# Designing a minibinder for a DUF2384 domain-containing protein

A tyrosine stands out among the small and greasy side chains on a helical face of our target, a DUF2384 domain-containing protein from a Gammaproteobacteria bacterium. Every structure and binding outcome here comes from a computer prediction rather than a measurement.

Target sequence: MFARTADTIDEDLQIQAGADNLTRDELAEAGITGFFAIAREWGINNDEARILLGNPSRSRFYELRKGNPAACHSLGDDELDRLAYLTGIYAMLNILYSADSHTDWLRNESNLPADALYRPWGLGSPLQYMLSGQLKALSDIHEYVNAERGGM

Starting binder, 92 residues: DDDDREERARALLSEILRASRRGASVSELVDIAESFVDSFDSETLVEAARFQLRYFLARLSSSSSSSSSRRDELLDLLRDLIRAVDAAERRR

Computed backbone of the complex, before any changes:
Amino acid sequence: MFARTADTIDEDLQIQAGADNLTRDELAEAGITGFFAIAREWGINNDEARILLGNPSRSRFYELRKGNPAACHSLGDDELDRLAYLTGIYAMLNILYSADSHTDWLRNESNLPADALYRPWGLGSPLQYMLSGQLKALSDIHEYVNAERGGM
Amino acid sequence: DDDDREERARALLSEILRASRRGASVSELVDIAESFVDSFDSETLVEAARFQLRYFLARLSSSSSSSSSRRDELLDLLRDLIRAVDAAERRR
């Protein structure tokens, strides 16, 4: 789902440098707003949400949850990538499944060894894998659902 | 009405495709696409879509992809968002 830039013909280096700074702050605020909306829909508690954001300190997590602009603007590249994977997963699950089903998909555990051969999270559920706290886990789930969307 | 909304979504995609062929800037394409996102009823999907579109813009400043490839990626993103909106609206 991640989009790449579509057009460089009219780009101006001066405009892009200034826009990047403003866009990054706006991006961070939008990402935090979207993340907590998704977490609410997925029924994810605060401990789980903190893990998905890369284990910020509890104090910093609380400020992010409140939407404090300074906390949002301090997000680094790792955190922005996490937000991109999570919002992308959310959108693709809305393509693949009804609203009731996509949160169930995240929690669907399998103990059958044959199922584990064809999924990056192995046994257990996609959400359990994402809660490992690794950026790679989010990337793996994103890639999997992206492939499932494409095969529809 | 599902048919009416899908028609407007396809018209918006056509507008973006025409703007892309005329060499519209990435900022112009994002502005067109964001106007579409603001029409969605699902608050969470709107927030997710808005972030996806803006994340795309942020990557523009660091990307070396050809303009054709970047345009195609944006169009694929918009198609996915339209599909997500259609699916969410059907469940209402």
């Amino acid at each position: 789902m991640f989009a790449r830039t579509a057009d460089t013909i009219d780009e101006d280096l001066q405009i892009q440098a200034g826009a990047d700074n403003l866009t990054r702050d706006e991006l961070a605020e939008a990402g935090i707003t979207g993340f907590f909306a998704i977490a609410r829909e997925w029924g994810i508690n605060n401990d789980e949400a903190r893990i998905l954001l890369g284990n910020p300190s509890r104090s910093r997590f609380y400020e992010l949850r409140k939407g404090n602009p300074a906390a949002c603007h301090s997000l680094g590249d790792d955190e922005l990538d996490r937000l991109a994977y999570l919002t992308g997963i959310y959108a693709m699950l809305n393509i693949l499944y009804s609203a009731d089903s996509h949160t169930d998909w995240l929690r669907n555990e399998s103990n059958l060894p044959a199922d584990a051969l064809y999924r990056p999270w192995g046994l257990g559920s996609p959400l359990q894998y994402m809660l490992s706290g690794q950026l790679k886990a989010l990337s793996d789930i994103h890639e999997y659902v992206n492939a499932e969307r494409g095969g529809m | 009405d599902d048919d009416d909304r899908e028609e407007r979504a396809r018209a918006l995609l056509s507008e973006i495709l025409r703007a892309s062929r005329r060499g519209a800037s990435v900022s112009e394409l994002v502005d067109i696409a964001e106007s579409f996102v603001d029409s969605f009823d699902s608050e969470t999907l709107v927030e997710a879509a808005r972030f996806q579109l803006r994340y795309f813009l942020a990557r523009l400043s660091s990307s070396s992809s050809s303009s054709s490839s970047r345009r195609d990626e944006l169009l694929d993103l918009l198609r996915d968002l339209i599909r997500a909106v259609d699916a969410a609206e059907r469940r209402r």

The starting binder lays helix 3 against target L27, A84, T87 and that tyrosine, Y90, while helix 4 meets target I95 and R149. Each candidate changes the parent, meaning the best design so far, and is compared with it. Changed positions always belong to the binder.

## Candidate 1

Problem: F56, on helix 3, has no stable contact with the target. What follows from changing F to E at position 56?

Solution: The candidate is predicted to bind far worse and is dropped. No reliable binding arrangement emerges. The ring may support the binder's own fold, a job that a charged side chain does poorly.

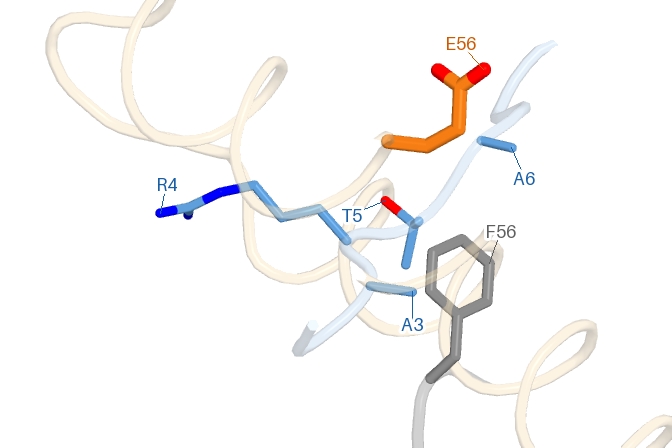
F to E at position 56, overlaid on the parent's pose near target A3, R4, T5 and A6, with the old side chain gray, the new one orange and target residues blue. These views use one predicted model apiece and draw its polar contacts as dashes; the text follows the consensus of the predictions, so the two can differ.

## Candidate 2

Problem: V85, on helix 4, makes no lasting target contact. How does V to F at position 85 fare?

Solution: It outperforms the parent by a wide margin in silico and replaces it. F85 has no lasting contact either, but the binder shifts and its S67 packs against and hydrogen-bonds to target D12. The benefit seems indirect, perhaps from better internal packing.

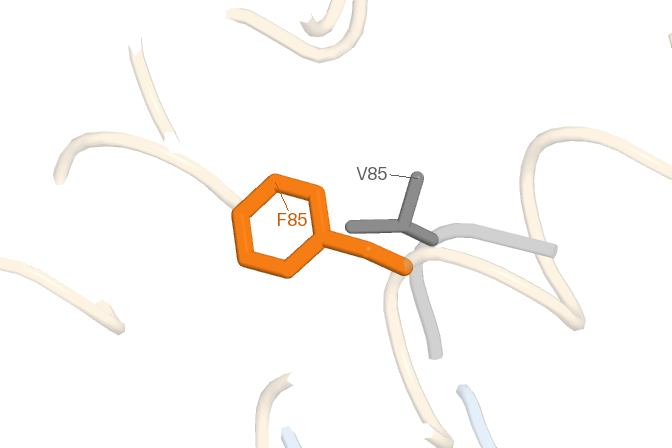
V to F at position 85, with no target residue near enough to show.

## Candidate 3

Problem: S42, in a loop, holds no contact with the target. What does S to N at position 42 do?

Solution: This candidate is predicted to bind better and becomes the parent. N42 only grazes target Y90, and binder S67 lets go of target D12, so the contacts leave the gain unexplained.

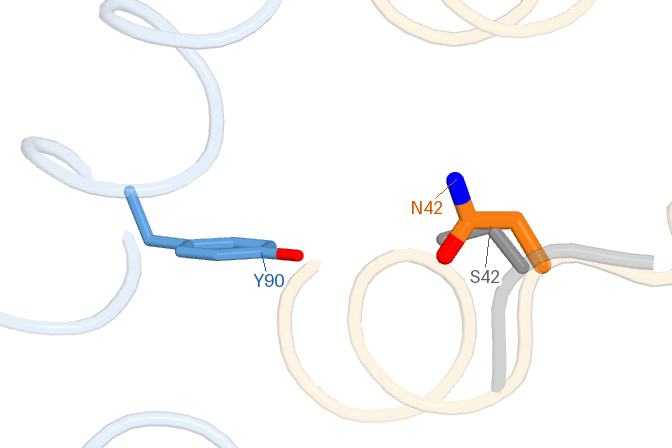
S to N at position 42, beside target Y90.

## Candidate 4

Problem: On helix 3, F51 rests against target L27, G31, L83, A84 and T87, while R54 brushes target E26, L27 and A30. What happens with F to L at position 51 and R to V at position 54?

Solution: The pair is predicted to be very harmful and is discarded. No dependable complex forms. Smaller side chains may leave this patch underfilled, but the two effects cannot be separated.

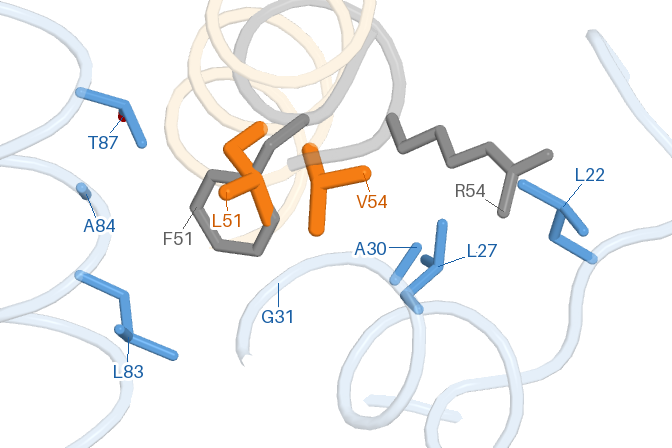
F to L at position 51 and R to V at position 54, with target L22, L27, A30, G31, L83, A84 and T87.

## Candidate 5

Problem: S61, on helix 3, lightly touches target I15, Q16 and A17. What is the effect of S to E at position 61?

Solution: The candidate is predicted to bind more weakly, so the parent stays. E61 just skims target A17. Binder D80 gains target M92, but binder Y55 loses target L80 and binder R83 loses its hydrogen bond to the target R149 backbone. A negative charge may sit poorly near the target's greasy I15 and acidic D20.

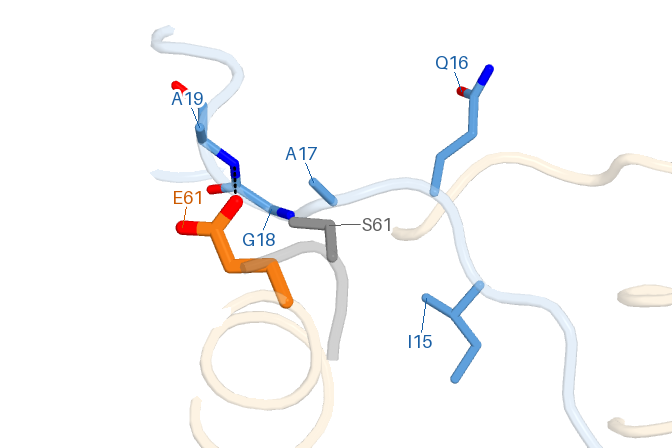
S to E at position 61, with target I15, Q16, A17, G18 and A19.

## Candidate 6

Problem: S14, on helix 1, has no regular target contact, whereas L60, on helix 3, leans on target L13 and I15. What comes of S to D at position 14 with L to S at position 60?

Solution: The two are about level with the parent by the score and are not kept. Neither new residue holds the target, the pose moves, and binder L17 and Y55 release target L13 and L80, respectively. The L60 contacts appear dispensable in this setting.

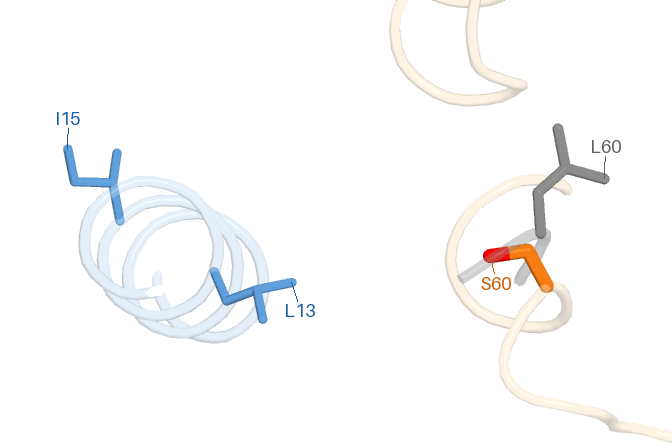
L to S at position 60, with target L13 and I15.

## Candidate 7

Problem: A33, on helix 2, has no lasting target contact, and E47, on helix 3, lies against target T33. How do A to L at position 33 and E to L at position 47 perform?

Solution: Predicted to bind more tightly, this is the new parent. Binder L33 makes no stable contact, but L47 covers target T33 and G34. Binder R21 reaches target E11, and binder R54 packs on target L27 and forms a salt bridge with target E26. Leucine plausibly suits the uncharged patch better than glutamate, though either change could be responsible.

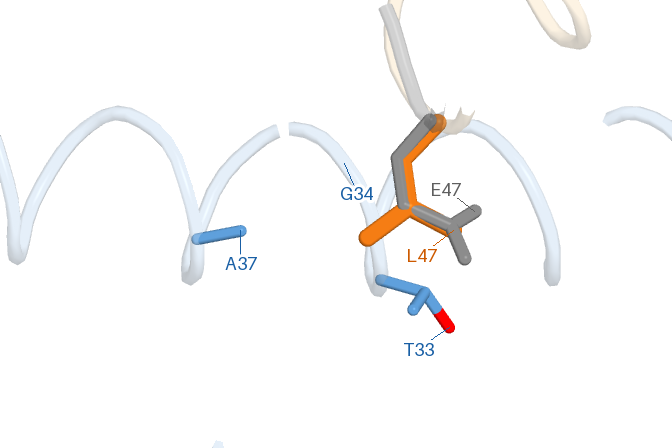
E to L at position 47, with target T33, G34 and A37.

## Candidate 8

Problem: Binder S61 now sits against target I15. What about S to M at position 61?

Solution: The change is predicted to be harmless, with no gain, and is left out. M61 meets the same I15, so its extra length seems to find nothing more to grip.

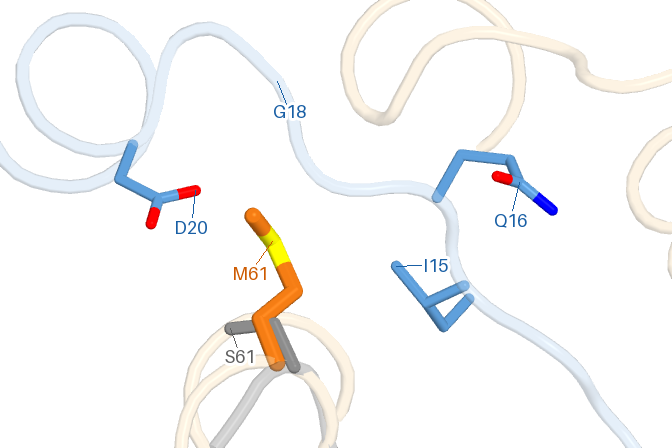
S to M at position 61, with target I15, Q16, G18 and D20.

## Candidate 9

Problem: L12, on helix 1, has no stable target contact, and A87, on helix 4, grazes target N94 and I95. What results from L to A at position 12 and A to M at position 87?

Solution: The candidate underperforms in silico and is set aside. M87 packs against target I95, but the binder shifts. Despite new contacts with target G88 and L96, helix 1 loses target E11, L13 and Q14. Trimming binder L12 may unsettle that helix, although it is not tested alone.

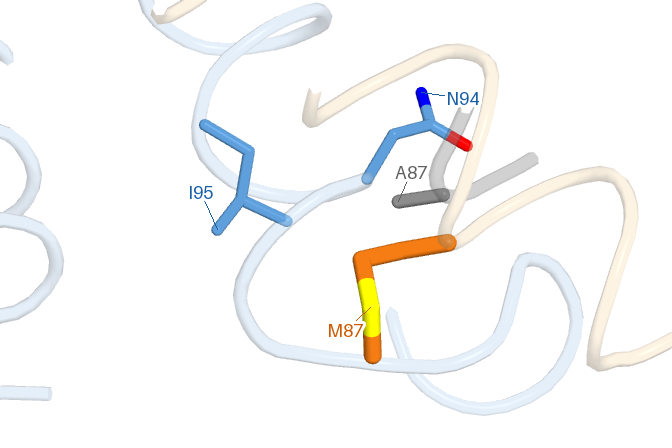
A to M at position 87, with target N94 and I95.

## Candidate 10

Problem: R71, on helix 4, hydrogen-bonds to the backbone of target I9 and E11. Where does R to D at position 71 lead?

Solution: Predicted binding is about the same, and the parent remains. D71 makes no lasting contact, the pose moves, and binder R21 leaves target E11. These links appear to contribute little.

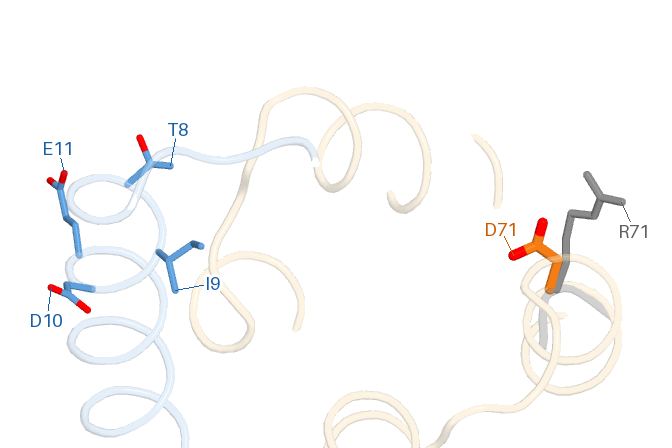
R to D at position 71, with target T8, I9, D10 and E11.

## Candidate 11

Problem: I32, on helix 2, holds no target contact, and A58, on helix 3, just reaches target L27. What do I to R at position 32 and A to Y at position 58 bring?

Solution: The candidate matches the parent in silico and is not adopted. R32 has no stable partner, while Y58 lies against target A19, R24 and L27 and hydrogen-bonds to R24. Backbone bonds form with target G18 and D12, but binder S67 and R70 lose other contacts at target D12 and L13. Gains and losses may cancel.

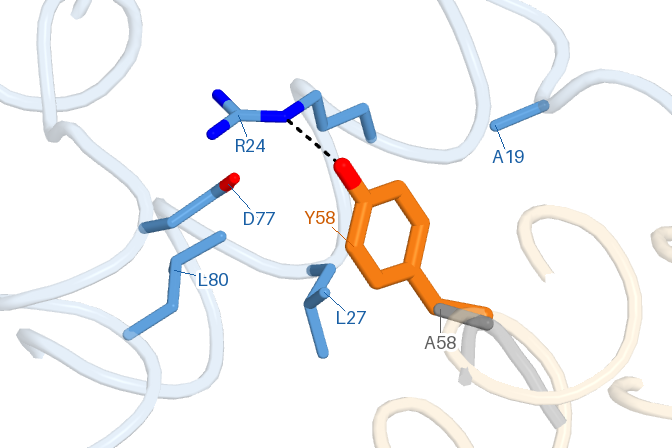
A to Y at position 58, with target A19, R24, L27, D77 and L80.

## Candidate 12

Problem: On helix 3, V46 has no regular target contact and S61 meets target I15. How do V to Q at position 46 and S to A at position 61 compare?

Solution: The pair is predicted to be neutral and is not retained. Q46 gains no partner and A61 brushes target I15, suggesting that the serine hydroxyl is unnecessary.

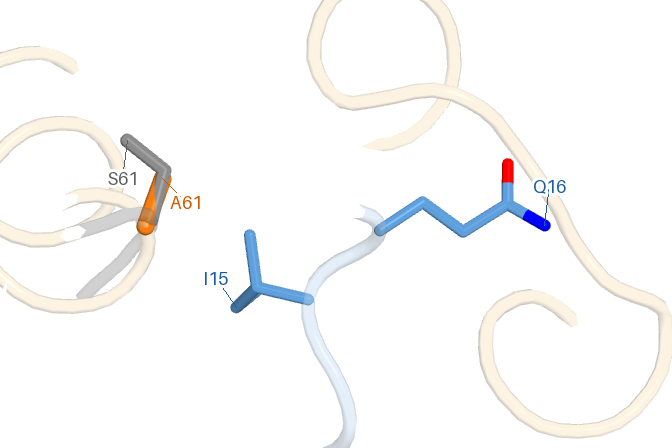
S to A at position 61, with target I15 and Q16.

## Candidate 13

Problem: L17, on helix 1, nestles against target L13. What happens with L to A at position 17?

Solution: The candidate is predicted to bind far more weakly and is rejected. Binder A17 no longer holds the target, and binder R21, Y55 and S67 lose target E11, L80 and D12, respectively. Since the L13 contact also vanishes in candidate 6 at little cost, L17 may additionally brace the binder itself.

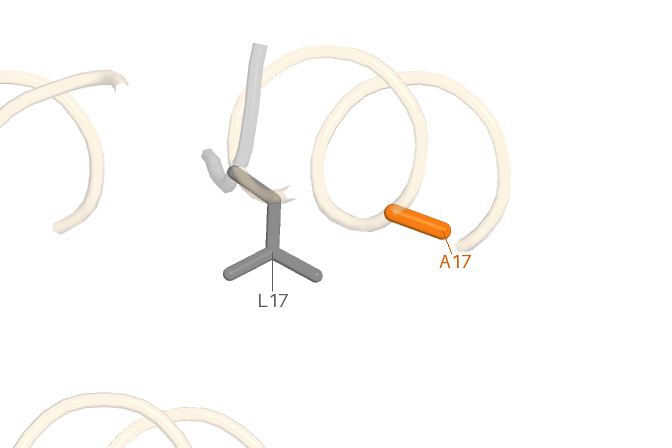
L to A at position 17, with the parent overlaid on the new pose and no target residue near enough to show.

## Candidate 14

Problem: Binder F51 covers target L27, G31, L83, A84 and T87. What does F to N at position 51 do?

Solution: It is predicted to bind about as well, and the parent is kept. N51 packs against target G31 and T87 and hydrogen-bonds to T87 and to the backbone of target G31 and L83. These polar links may make up for the missing ring.

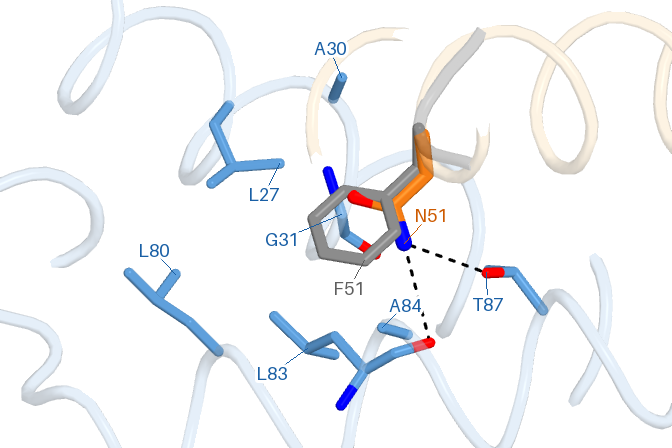
F to N at position 51, with target L27, A30, G31, L80, L83, A84 and T87.

## Candidate 15

Problem: V26, on helix 2, rests on target T23, and binder A87 skims target N94 and I95. How do V to L at position 26 and A to M at position 87 fare?

Solution: The score finds little difference, so neither is carried forward. L26 keeps target T23, and M87 again meets target I95. Methionine is tolerated here, which points toward position 12 as the trouble in candidate 9, without proving it.

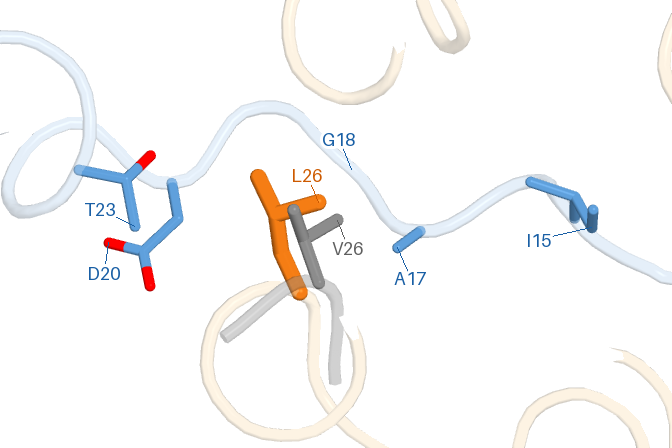
V to L at position 26, with target I15, A17, G18, D20 and T23.

## Candidate 16

Problem: Binder F51 spans target L27, G31, L83, A84 and T87, and binder L60 touches target L13 and I15. What follows from F to L at position 51 and L to M at position 60?

Solution: This candidate is far inferior by the score and is dropped. L51 retains only target G31 and T87, M60 only target L13, and binder R54 loses its salt bridge to target E26. Leucine at 51 may be the cause, offering neither the ring's reach nor asparagine's hydrogen bonds. Both candidates carrying it fare very poorly, but each has a second change.

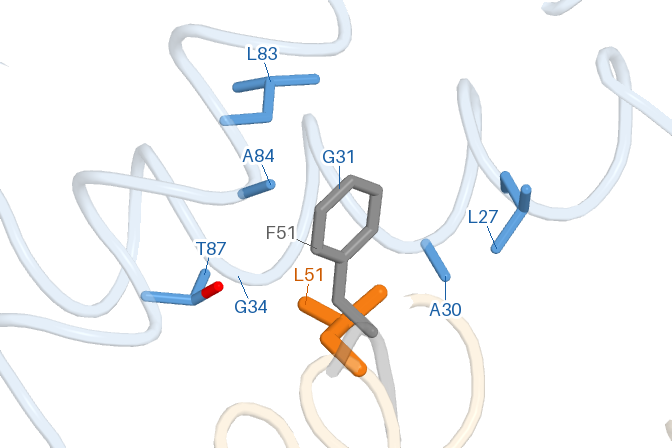
F to L at position 51, with target L27, A30, G31, G34, L83, A84 and T87.

## The resulting design

Candidate 7 is the best overall and is predicted to bind far better than the starting binder. It carries V to F at position 85, S to N at position 42, A to L at position 33 and E to L at position 47.

Final sequence: DDDDREERARALLSEILRASRRGASVSELVDILESFVDSFDNETLVLAARFQLRYFLARLSSSSSSSSSRRDELLDLLRDLIRAFDAAERRR

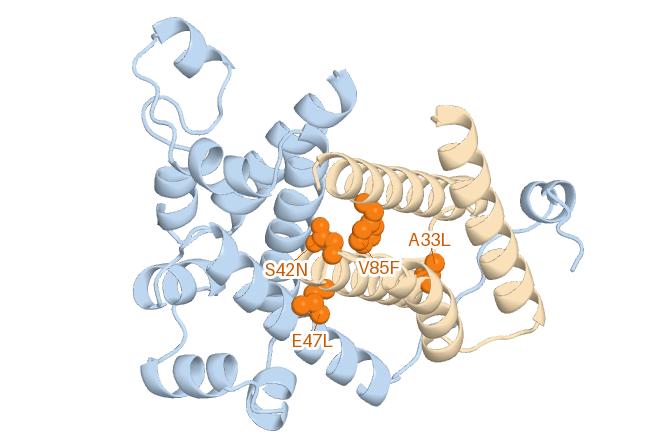
The whole final complex, with the target pale blue, the binder pale orange and the side chains that differ from the start as orange spheres.

## What this target wants

The predictions favor an interface centered on binder helix 3. Position 51 suits either a ring spanning target L27 to T87 or an asparagine that hydrogen-bonds there. Leucine at 47 fits target T33 and G34, and arginine at 54 pairs with target E26. Binder T44, Q52 and Y55 hydrogen-bond to target E41, T87 and D81, respectively, and binder D80 pairs with target R149, although these four positions are never varied.

The predictions also favor bulky nonpolar side chains at binder positions 17, 56 and 85, probably in part to support the fold, and asparagine at 42. Position 61 accepts serine, alanine or methionine. They disfavor glutamate at 56 or 61 and alanine at 17, and, less certainly, leucine at 51 and alanine at 12. Extra contacts, such as those of tyrosine at 58, do not by themselves ensure better predicted binding.